# Reshaping a nanobody against an HNH domain protein

The target is an HNH domain-containing protein from Planctomycetota: MECVKTVVEYSSLLPFQNMSKSDDCPENRCGLCGRTGVRTTAHHLIPRAVHRKRRFRERYGLEEMRRRKVDLCRLCHRAVHELIPSERELAENYSTITALLRHADIARHVAWAGKQKSR

The starting binder is a nanobody of 125 residues: QVQLVESGGGVVQPGRSLRLSCAASGSINFLVDMGWYRQAPGKQRELVASIIAPTDDTNYADSVKGRFTISRDNSKNTMYLQMNSLKPEDTAVYYCYARALVGENVERAYTQNYWGQGTQVTVSS

A model of the two together, with the target as the first chain:
């Protein structure tokens, strides 16, 4: 399976063509489970809900909080919020992929998700 | 960059044992899980055994439970598959895999999947 590099090029040239994701394109990688060729959405590792809080602004800085994002597939994005529903807890203790993977339930989910077919 | 190298395959008679090794090289920030897949001629690749590094949870295919044991040596970045009571149905190419964090620092690390090139196991009279 080849990555379709034209995905980048078509986005500038095809006004009405929706381009389905490339199943094996490295550019479409989940930052948590590592699957490629999946749709991803941006996850704020420090959730936007805490960006106004003085405590987190002093700890991270506003620019870092805005910049600290990772692309996650649907399975992983849902799992992060289901397993760690508190945005404060995410910001306090799980603000990196490394920290997320030390959470036992997250690690179990990721091992499972990484073995699923790309859909 | 991480590289995985399998070894220990070969030709053995039914009922005998083999031990496969998978050595990981390169910079690994954090290991998520690792394990073994196999693929027999004309069949789809299937999971044989896996271990989740943070929890040490193991998982085995039903066809190998009780006969195969996955283990690892953290000091050597090496994983093993002990295969006892081998049957002709175990004949396949065995691939190790690893899922690991890579990246220059903890704040920017992301998960990536790695595969070995495979080692042949043949169980035959």
């Amino acid at each position: 399976m080849e990555c379709v590099k034209t995905v980048v090029e078509y986005s500038s040239l095809l006004p009405f063509q929706n381009m389905s994701k490339s199943d094996d394109c490295p550019e479409n990688r989940c930052g948590l489970c590592g699957r490629t060729g999946v749709r991803t959405t941006a996850h704020h590792l420090i959730p936007r809900a805490v960006h106004r809080k003085r405590r987190f602004r002093e700890r991270y800085g506003l620019e870092e909080m805005r910049r600290r994002k990772v692309d996650l597939c649907r399975l992983c994005h849902r799992a992060v919020h289901e397993l760690i529903p508190s945005e404060r807890e995410l910001a306090e203790n799980y603000s990196t992929i490394t920290a997320l993977l030390r959470h036992a339930d997250i690690a179990r989910h990721v091992a499972w998700a990484g073995k699923q077919k790309s859909r | 960059q991480v590289q995985l190298v399998e070894s220990g395959g070969g030709v053995v008679q039914p009922g005998r044992s083999l031990r496969l090794s998978c050595a990981a090289s390169g910079s690994i920030n954090f290991l998520v899980d690792m394990g073994w897949y196999r693929q027999a001629p004309g069949k789809q690749r299937e999971l044989v055994a896996s271990i989740i590094a943070p929890t040490d949870d193991t998982n085995y295919a039903d066809s190998v439970k009780g006969r195969f044991t996955i283990s690892r040596d953290n000091s050597k970045n090496t994983m093993y598959l002990q295969m006892n009571s081998l049957k002709p149905e175990d004949t396949a190419v065995y691939y190790c895999y690893a899922r690991a964090l890579v990246g220059e620092n903890v704040e920017r690390a992301y998960t990536q999947n790695y595969w070995g090139q495979g080692t042949q196991v043949t169980v035959s009279s």

Residues are numbered sequentially along each chain, not by an antibody scheme. On the target, the site includes a loop from R29 to R35, a helical region from I97 to K115, and a charged patch around E64 and R68. The binder's CDR1 and CDR2 lie against the helical region, while CDR3 reaches all three parts.

Every structure and outcome here comes from a prediction model, and none has been measured in a lab. Each step alters the incumbent, the best design so far, and is judged against it.

## Step 1: Y97→A, R99→V and N113→L

All three changes are in CDR3. The binder's Y97 hydrogen-bonds to target K115, R99 to the backbone of target C33 and G114, and N113 to that of target G34.

The variant is far less likely to bind, by the model, and is dropped. It has no reliable pose. Losing so much hydrogen bonding at once may be the cause, but no single change can be blamed.

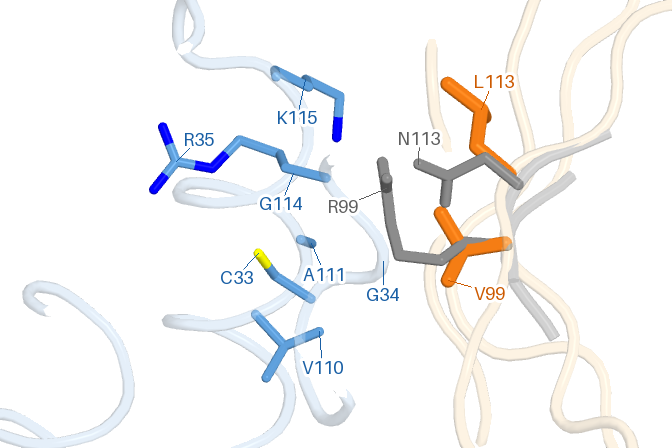
R99→V and N113→L near target C33, G34, G114 and K115, with old side chains gray, new ones orange and target residues blue. Dashes in these pictures mark polar contacts in a single prediction; the text follows the consensus of the predictions, so the two can differ.

## Step 2: D57→N

In CDR2, the binder's D57 forms a salt bridge with target R108.

The modelled interaction gets much weaker, so the aspartate stays. The model can no longer place the binder with confidence. Asparagine has nearly the same shape but no charge, which suggests that a negative charge opposite this arginine helps anchor the complex.

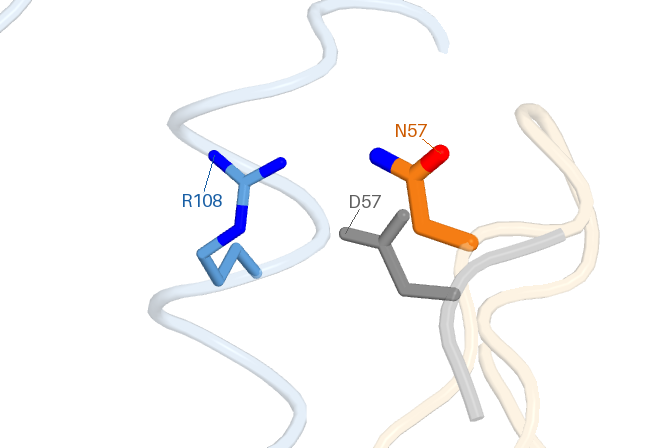
D57→N beside target R108.

## Step 3: R108→K

The binder has its own R108, in CDR3, which forms a salt bridge with target E64 but also sits near the positive target residues R67 and R68.

The change is predicted to be harmless, with no gain, and the incumbent stands. The lysine finds no lasting partner, and binder N113 loses hold of target G34. The old salt bridge seems dispensable, perhaps because repulsion from the neighbouring arginines offsets it.

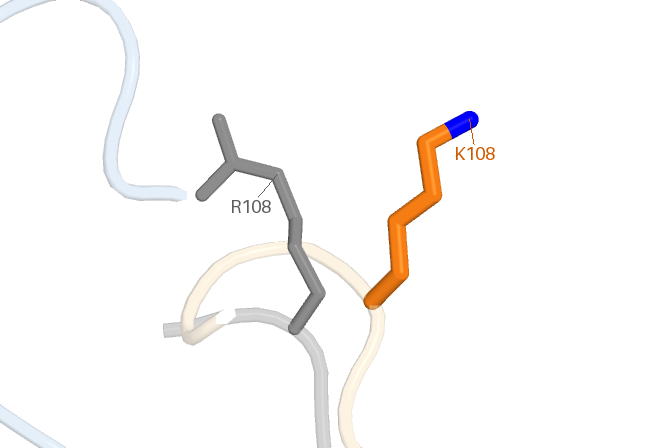
R108→K on the binder, with no target residue near enough to draw.

## Step 4: F30→Q, D33→V and T111→I

In CDR1, F30 rests on target L101 and R102, while D33 touches target A111 and pairs with K115. In CDR3, T111 hydrogen-bonds to the target backbone at G31 and L32.

This combination is predicted to bind more weakly and is set aside. The pose shifts, and the glutamine only grazes the target. The valine keeps target A111 but cannot form the salt bridge, and the isoleucine meets target C33 and V110 without the threonine's hydrogen bonds. Any of these losses could contribute.

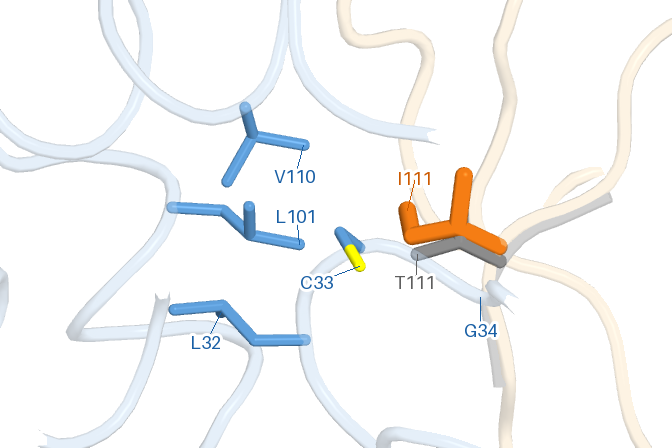
T111→I among target L32, C33, G34 and V110.

## Step 5: V32→Y, R108→N and T111→M

V32, in CDR1, touches target L101. Binder R108 pairs with target E64, and T111 grips the backbone of the target loop.

Predicted binding is far weaker, and the starting design remains the incumbent. No dependable pose emerges. Since the salt bridge looked expendable in step 3, suspicion falls more on the added bulk and the missing threonine hydroxyl, though the changes cannot be separated.

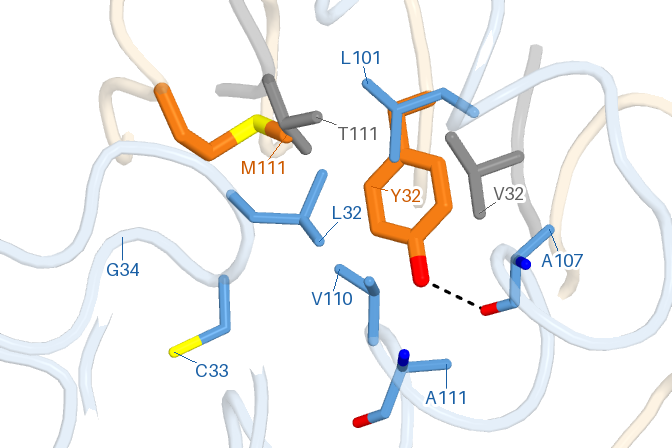
T111→M and V32→Y near target L32, C33, L101 and V110.

## Step 6: E107→Y

The binder's E107, in CDR3, lies against target R68 at the charged patch.

With tyrosine there, the design is predicted to bind more tightly and becomes the incumbent. Y107 hydrogen-bonds to target E64 and packs against E64 and R67. The pose shifts, taking binder R108 away from both its salt bridge and the nearby positive charges. A neutral ring probably suits this mixed patch because it can lie along the long side chains and donate a hydrogen bond without being repelled by either charge.

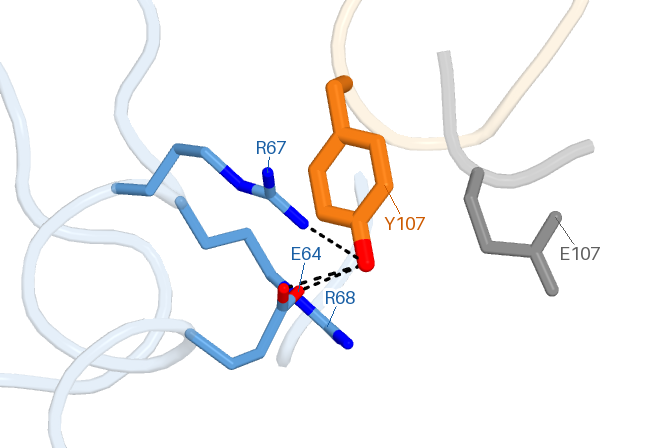
E107→Y beside target E64, R67 and R68.

## Step 7: D57→E, R99→L and N113→H

Binder D57 pairs with target R108. R99 hydrogen-bonds to the backbone of target C33 and G114, but carries a positive charge close to target K115. N113 now only brushes target G114.

The modelled interaction gets stronger, and all three changes are carried forward. In a shifted pose, E57 preserves the salt bridge, L99 nestles against target C33, and H113 lies on target G34 and G114, hydrogen-bonding to the latter's backbone. Relief of repulsion and a closer fit over the glycines are both plausible reasons, but the credit belongs to the set.

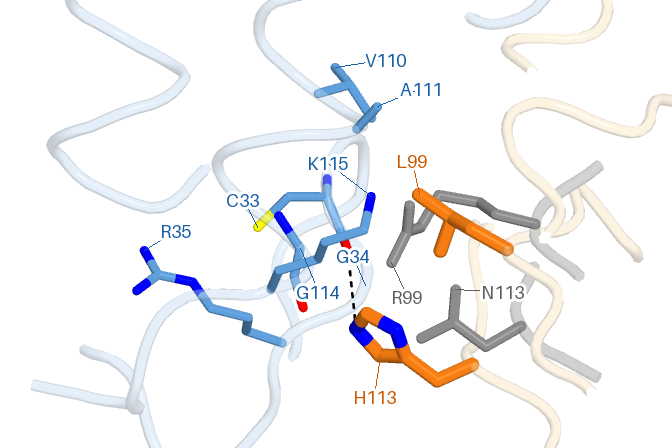
R99→L and N113→H near target C33, G34, G114 and K115.

## Step 8: V32→Q, I52→Y and E104→Y

Binder V32 touches target L101, and I52, in CDR2, sits on target A107, R108 and A111. E104, in CDR3, has no consistent contact.

By the model, binding becomes much less likely, so none of these is kept. The pose is too uncertain to read. A tyrosine may be too large for the place isoleucine fills against the helix, or a polar glutamine may sit poorly on the target's leucine.

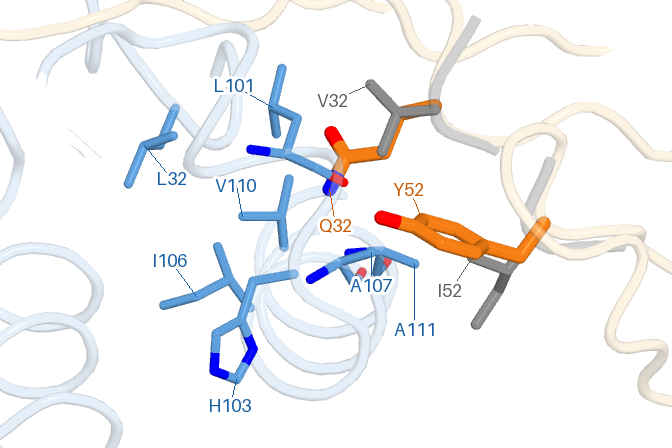
I52→Y and V32→Q near target L101, A107 and A111.

## Step 9: D33→P, R108→H and Y110→F

Binder D33 touches target A111 and forms a salt bridge with K115. In CDR3, R108 no longer has a regular partner, and Y110 leans on target R29.

Together the changes are predicted to be very harmful, and the incumbent holds. The binder docks differently, with P33 on target A107, F110 on target M19 and R29, and H108 still unengaged. Proline is a reasonable suspect, since it both removes the salt bridge and constrains the CDR1 backbone, but it is not tested alone.

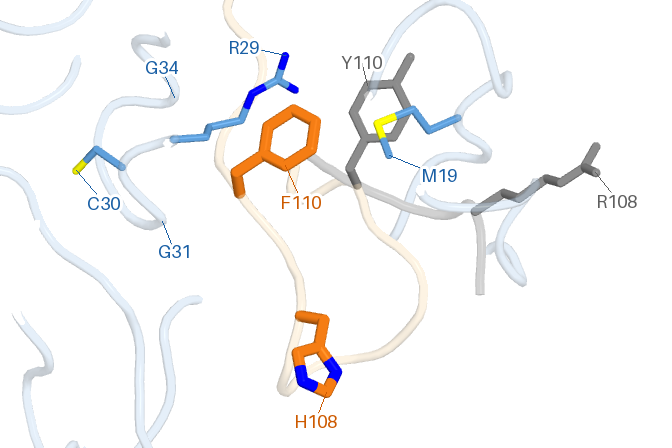
Y110→F and R108→H, with target M19, R29 and G31.

## Step 10: P54→V

P54, in CDR2, rests on target A107.

The valine version is predicted to bind more tightly and takes over as the incumbent. V54 keeps the contact with target A107 and also reaches target R102. Its branched side chain probably covers more of this surface, and removing proline may let the loop settle more easily.

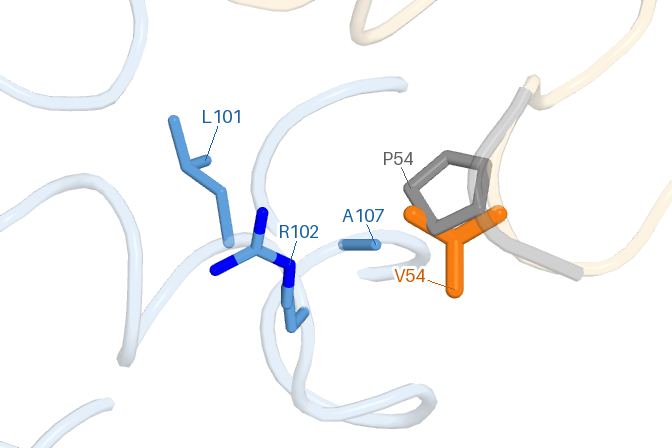
P54→V beside target R102 and A107.

## Step 11: V32→Y, S50→D and T111→V

Binder V32 touches target L101, and S50, in CDR2, is at the very edge of contact with target K115. T111 hydrogen-bonds to the backbone of target G31, L32 and G34.

The modelled interaction gets weaker, and the variant is discarded. There are gains: D50 forms a salt bridge with target K115, and Y32 reaches target V110 as well as L101. But binder F30 leaves target L101 and R102, and V111 retains only the backbone-to-backbone bond with target G31. The tyrosine may crowd out F30, while valine copies threonine's shape without its hydroxyl. Those costs seem to outweigh the new contacts.

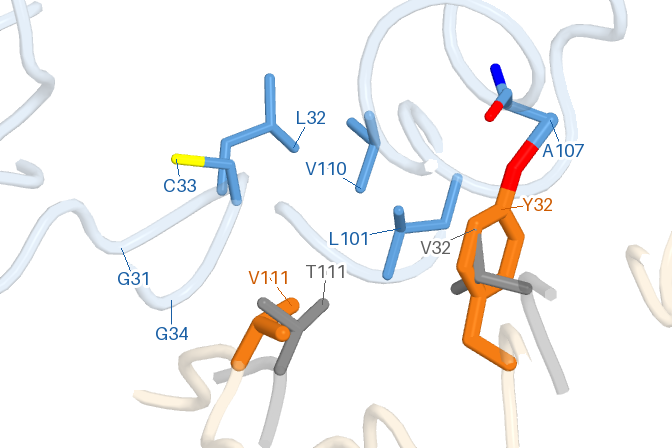
T111→V and V32→Y near target G31, L32, G34, L101 and V110.

## Step 12: Y110→W

The binder's Y110 lies against target R29.

Predicted binding is essentially unchanged, so tyrosine stays. Tryptophan meets the same arginine, while binder Y107 gains a hydrogen bond to target R67 and Y97 loses its packing against target K115. Either ring appears to serve, with no benefit from the larger one.

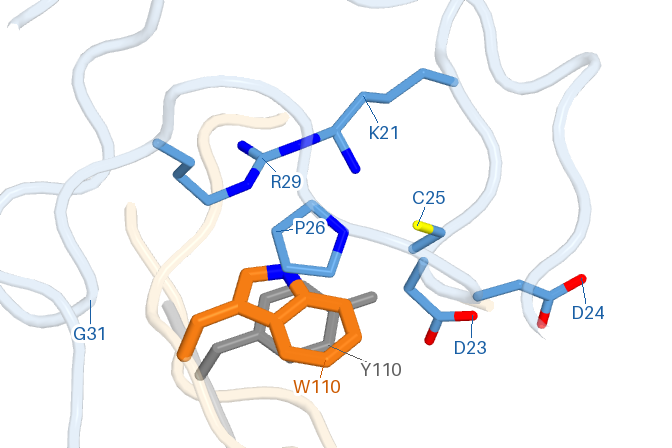
Y110→W beside target P26, R29 and G31.

## Step 13: L99→F

Binder L99 is tucked against target C33 and V110.

This single change makes the design far less likely to bind, by the model, and leucine is retained. The binder adopts another pose, with F99 against target R102. The likely reading is that the original space accepts a flexible or moderately sized side chain but not a rigid ring.

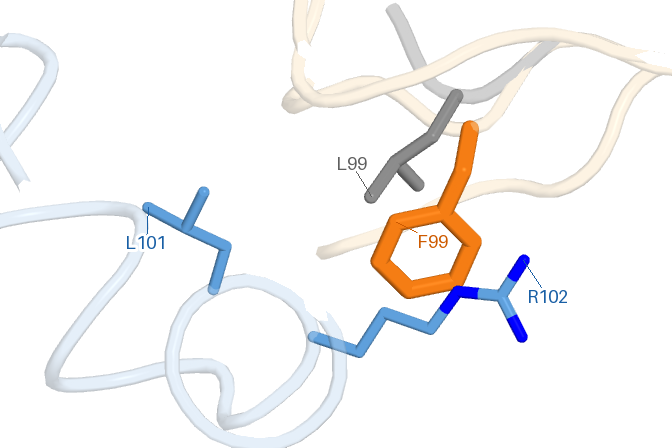
L99→F with target L101 and R102.

## Step 14: F30→I

The binder's F30 covers target L101 and R102.

The modelled interaction is about as strong as before, and the incumbent is kept. Isoleucine holds both contacts and adds target T98, though binder L99 slips off target C33 and Y107 off target E64. This position seems to need hydrophobic surface more than an aromatic ring.

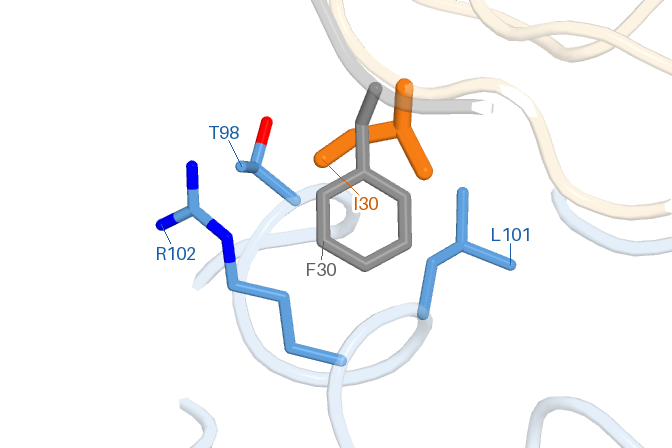
F30→I beside target T98, L101 and R102.

## Step 15: F30→W

The same phenylalanine, on target L101 and R102, is now replaced by a larger ring.

The swap is predicted to be neither helpful nor harmful, so F30 remains. Tryptophan keeps the packing and hydrogen-bonds to the backbone of target L101. Meanwhile, binder Y97 loses target K115 and V54 loses target A107, which may cancel the gain.

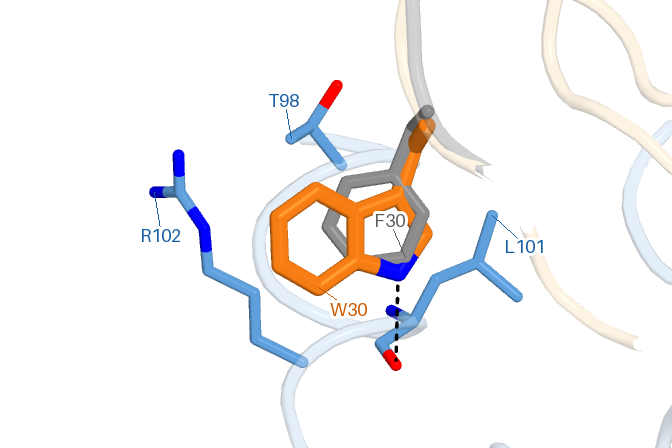
F30→W near target T98, L101 and R102.

## Step 16: I52→L

Binder I52 currently sits against target R108 and A111.

Leucine leaves predicted binding about level and is not adopted. It keeps target R108 and trades A111 for A107, while binder T55 loses touch with target A104. Two aliphatic side chains of equal size apparently cover this helix face about equally well.

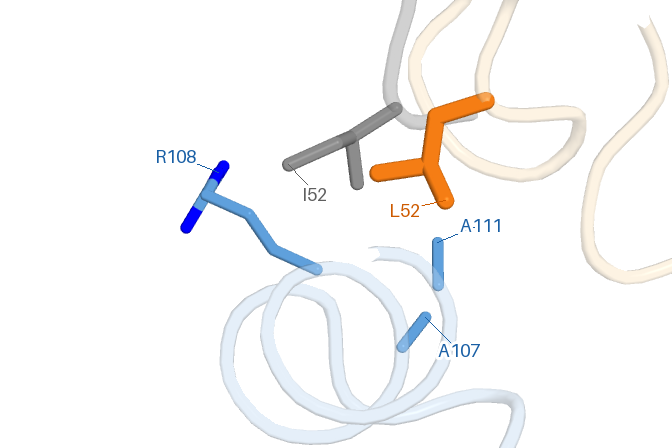
I52→L against target A107, R108 and A111.

## Step 17: Q112→L

In CDR3, the binder's Q112 touches target R29.

The model finds binding about as likely either way, and glutamine stays. Leucine touches the same arginine, so a polar side chain seems unnecessary here. Some contacts elsewhere lapse, including the backbone bond between binder T111 and target G31, and it is unclear why that costs so little.

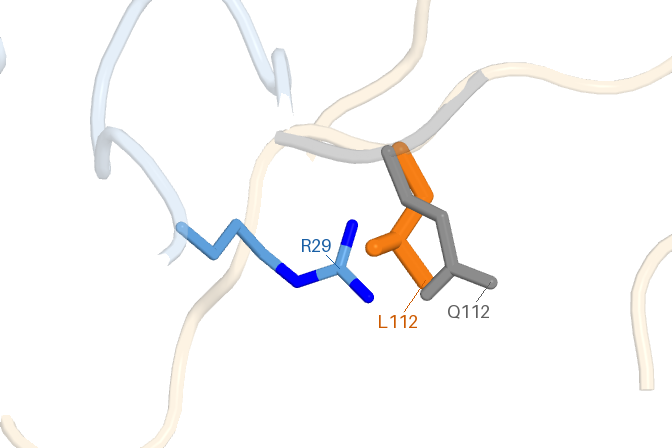
Q112→L beside target R29.

## The resulting design

The best design overall is the one from step 10: QVQLVESGGGVVQPGRSLRLSCAASGSINFLVDMGWYRQAPGKQRELVASIIAVTDETNYADSVKGRFTISRDNSKNTMYLQMNSLKPEDTAVYYCYALALVGENVYRAYTQHYWGQGTQVTVSS

It carries P54→V, D57→E, R99→L, E107→Y and N113→H. It is predicted to bind far more tightly than the starting nanobody, and the model is confident in its interface.

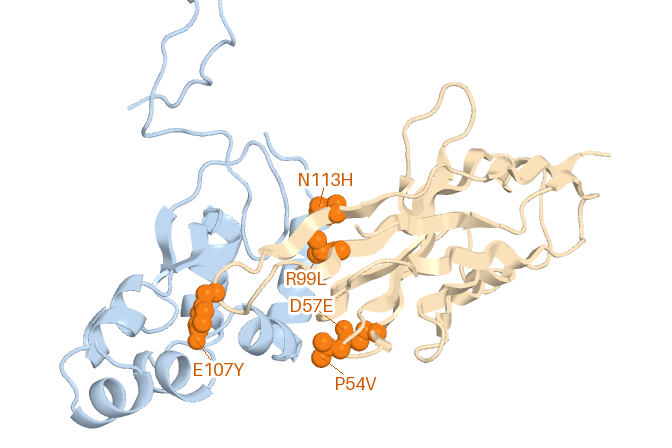
The final complex, with the target pale blue, the binder pale orange and side chains that differ from the start as orange spheres.

## What this target wants

Along the helical region, the predictions favor hydrophobic cover. Binder F30, V32 and L101 gather around target L101, with isoleucine or tryptophan also tolerated at position 30. Isoleucine or leucine suits binder position 52, and valine improves on proline at 54.

They also favor acidic partners for the target's positive charges. The clearest case is binder position 57 opposite target R108, where neutral asparagine is very costly. Binder D33 and Y97 hold target K115, although the evidence for keeping them comes only from combined changes.

At the target loop, the favored binder has threonine at 111 to hydrogen-bond with the backbone, histidine at 113 over the glycines, leucine at 99 and an aromatic ring at 110 against target R29. At the charged patch around target E64, tyrosine at binder position 107 is preferred to glutamate.

The predictions argue most directly against neutralizing binder position 57 or putting phenylalanine at 99. More tentatively, they discourage replacing D33 or T111, or enlarging positions 32 and 52, since every variant that does so has weaker predicted binding.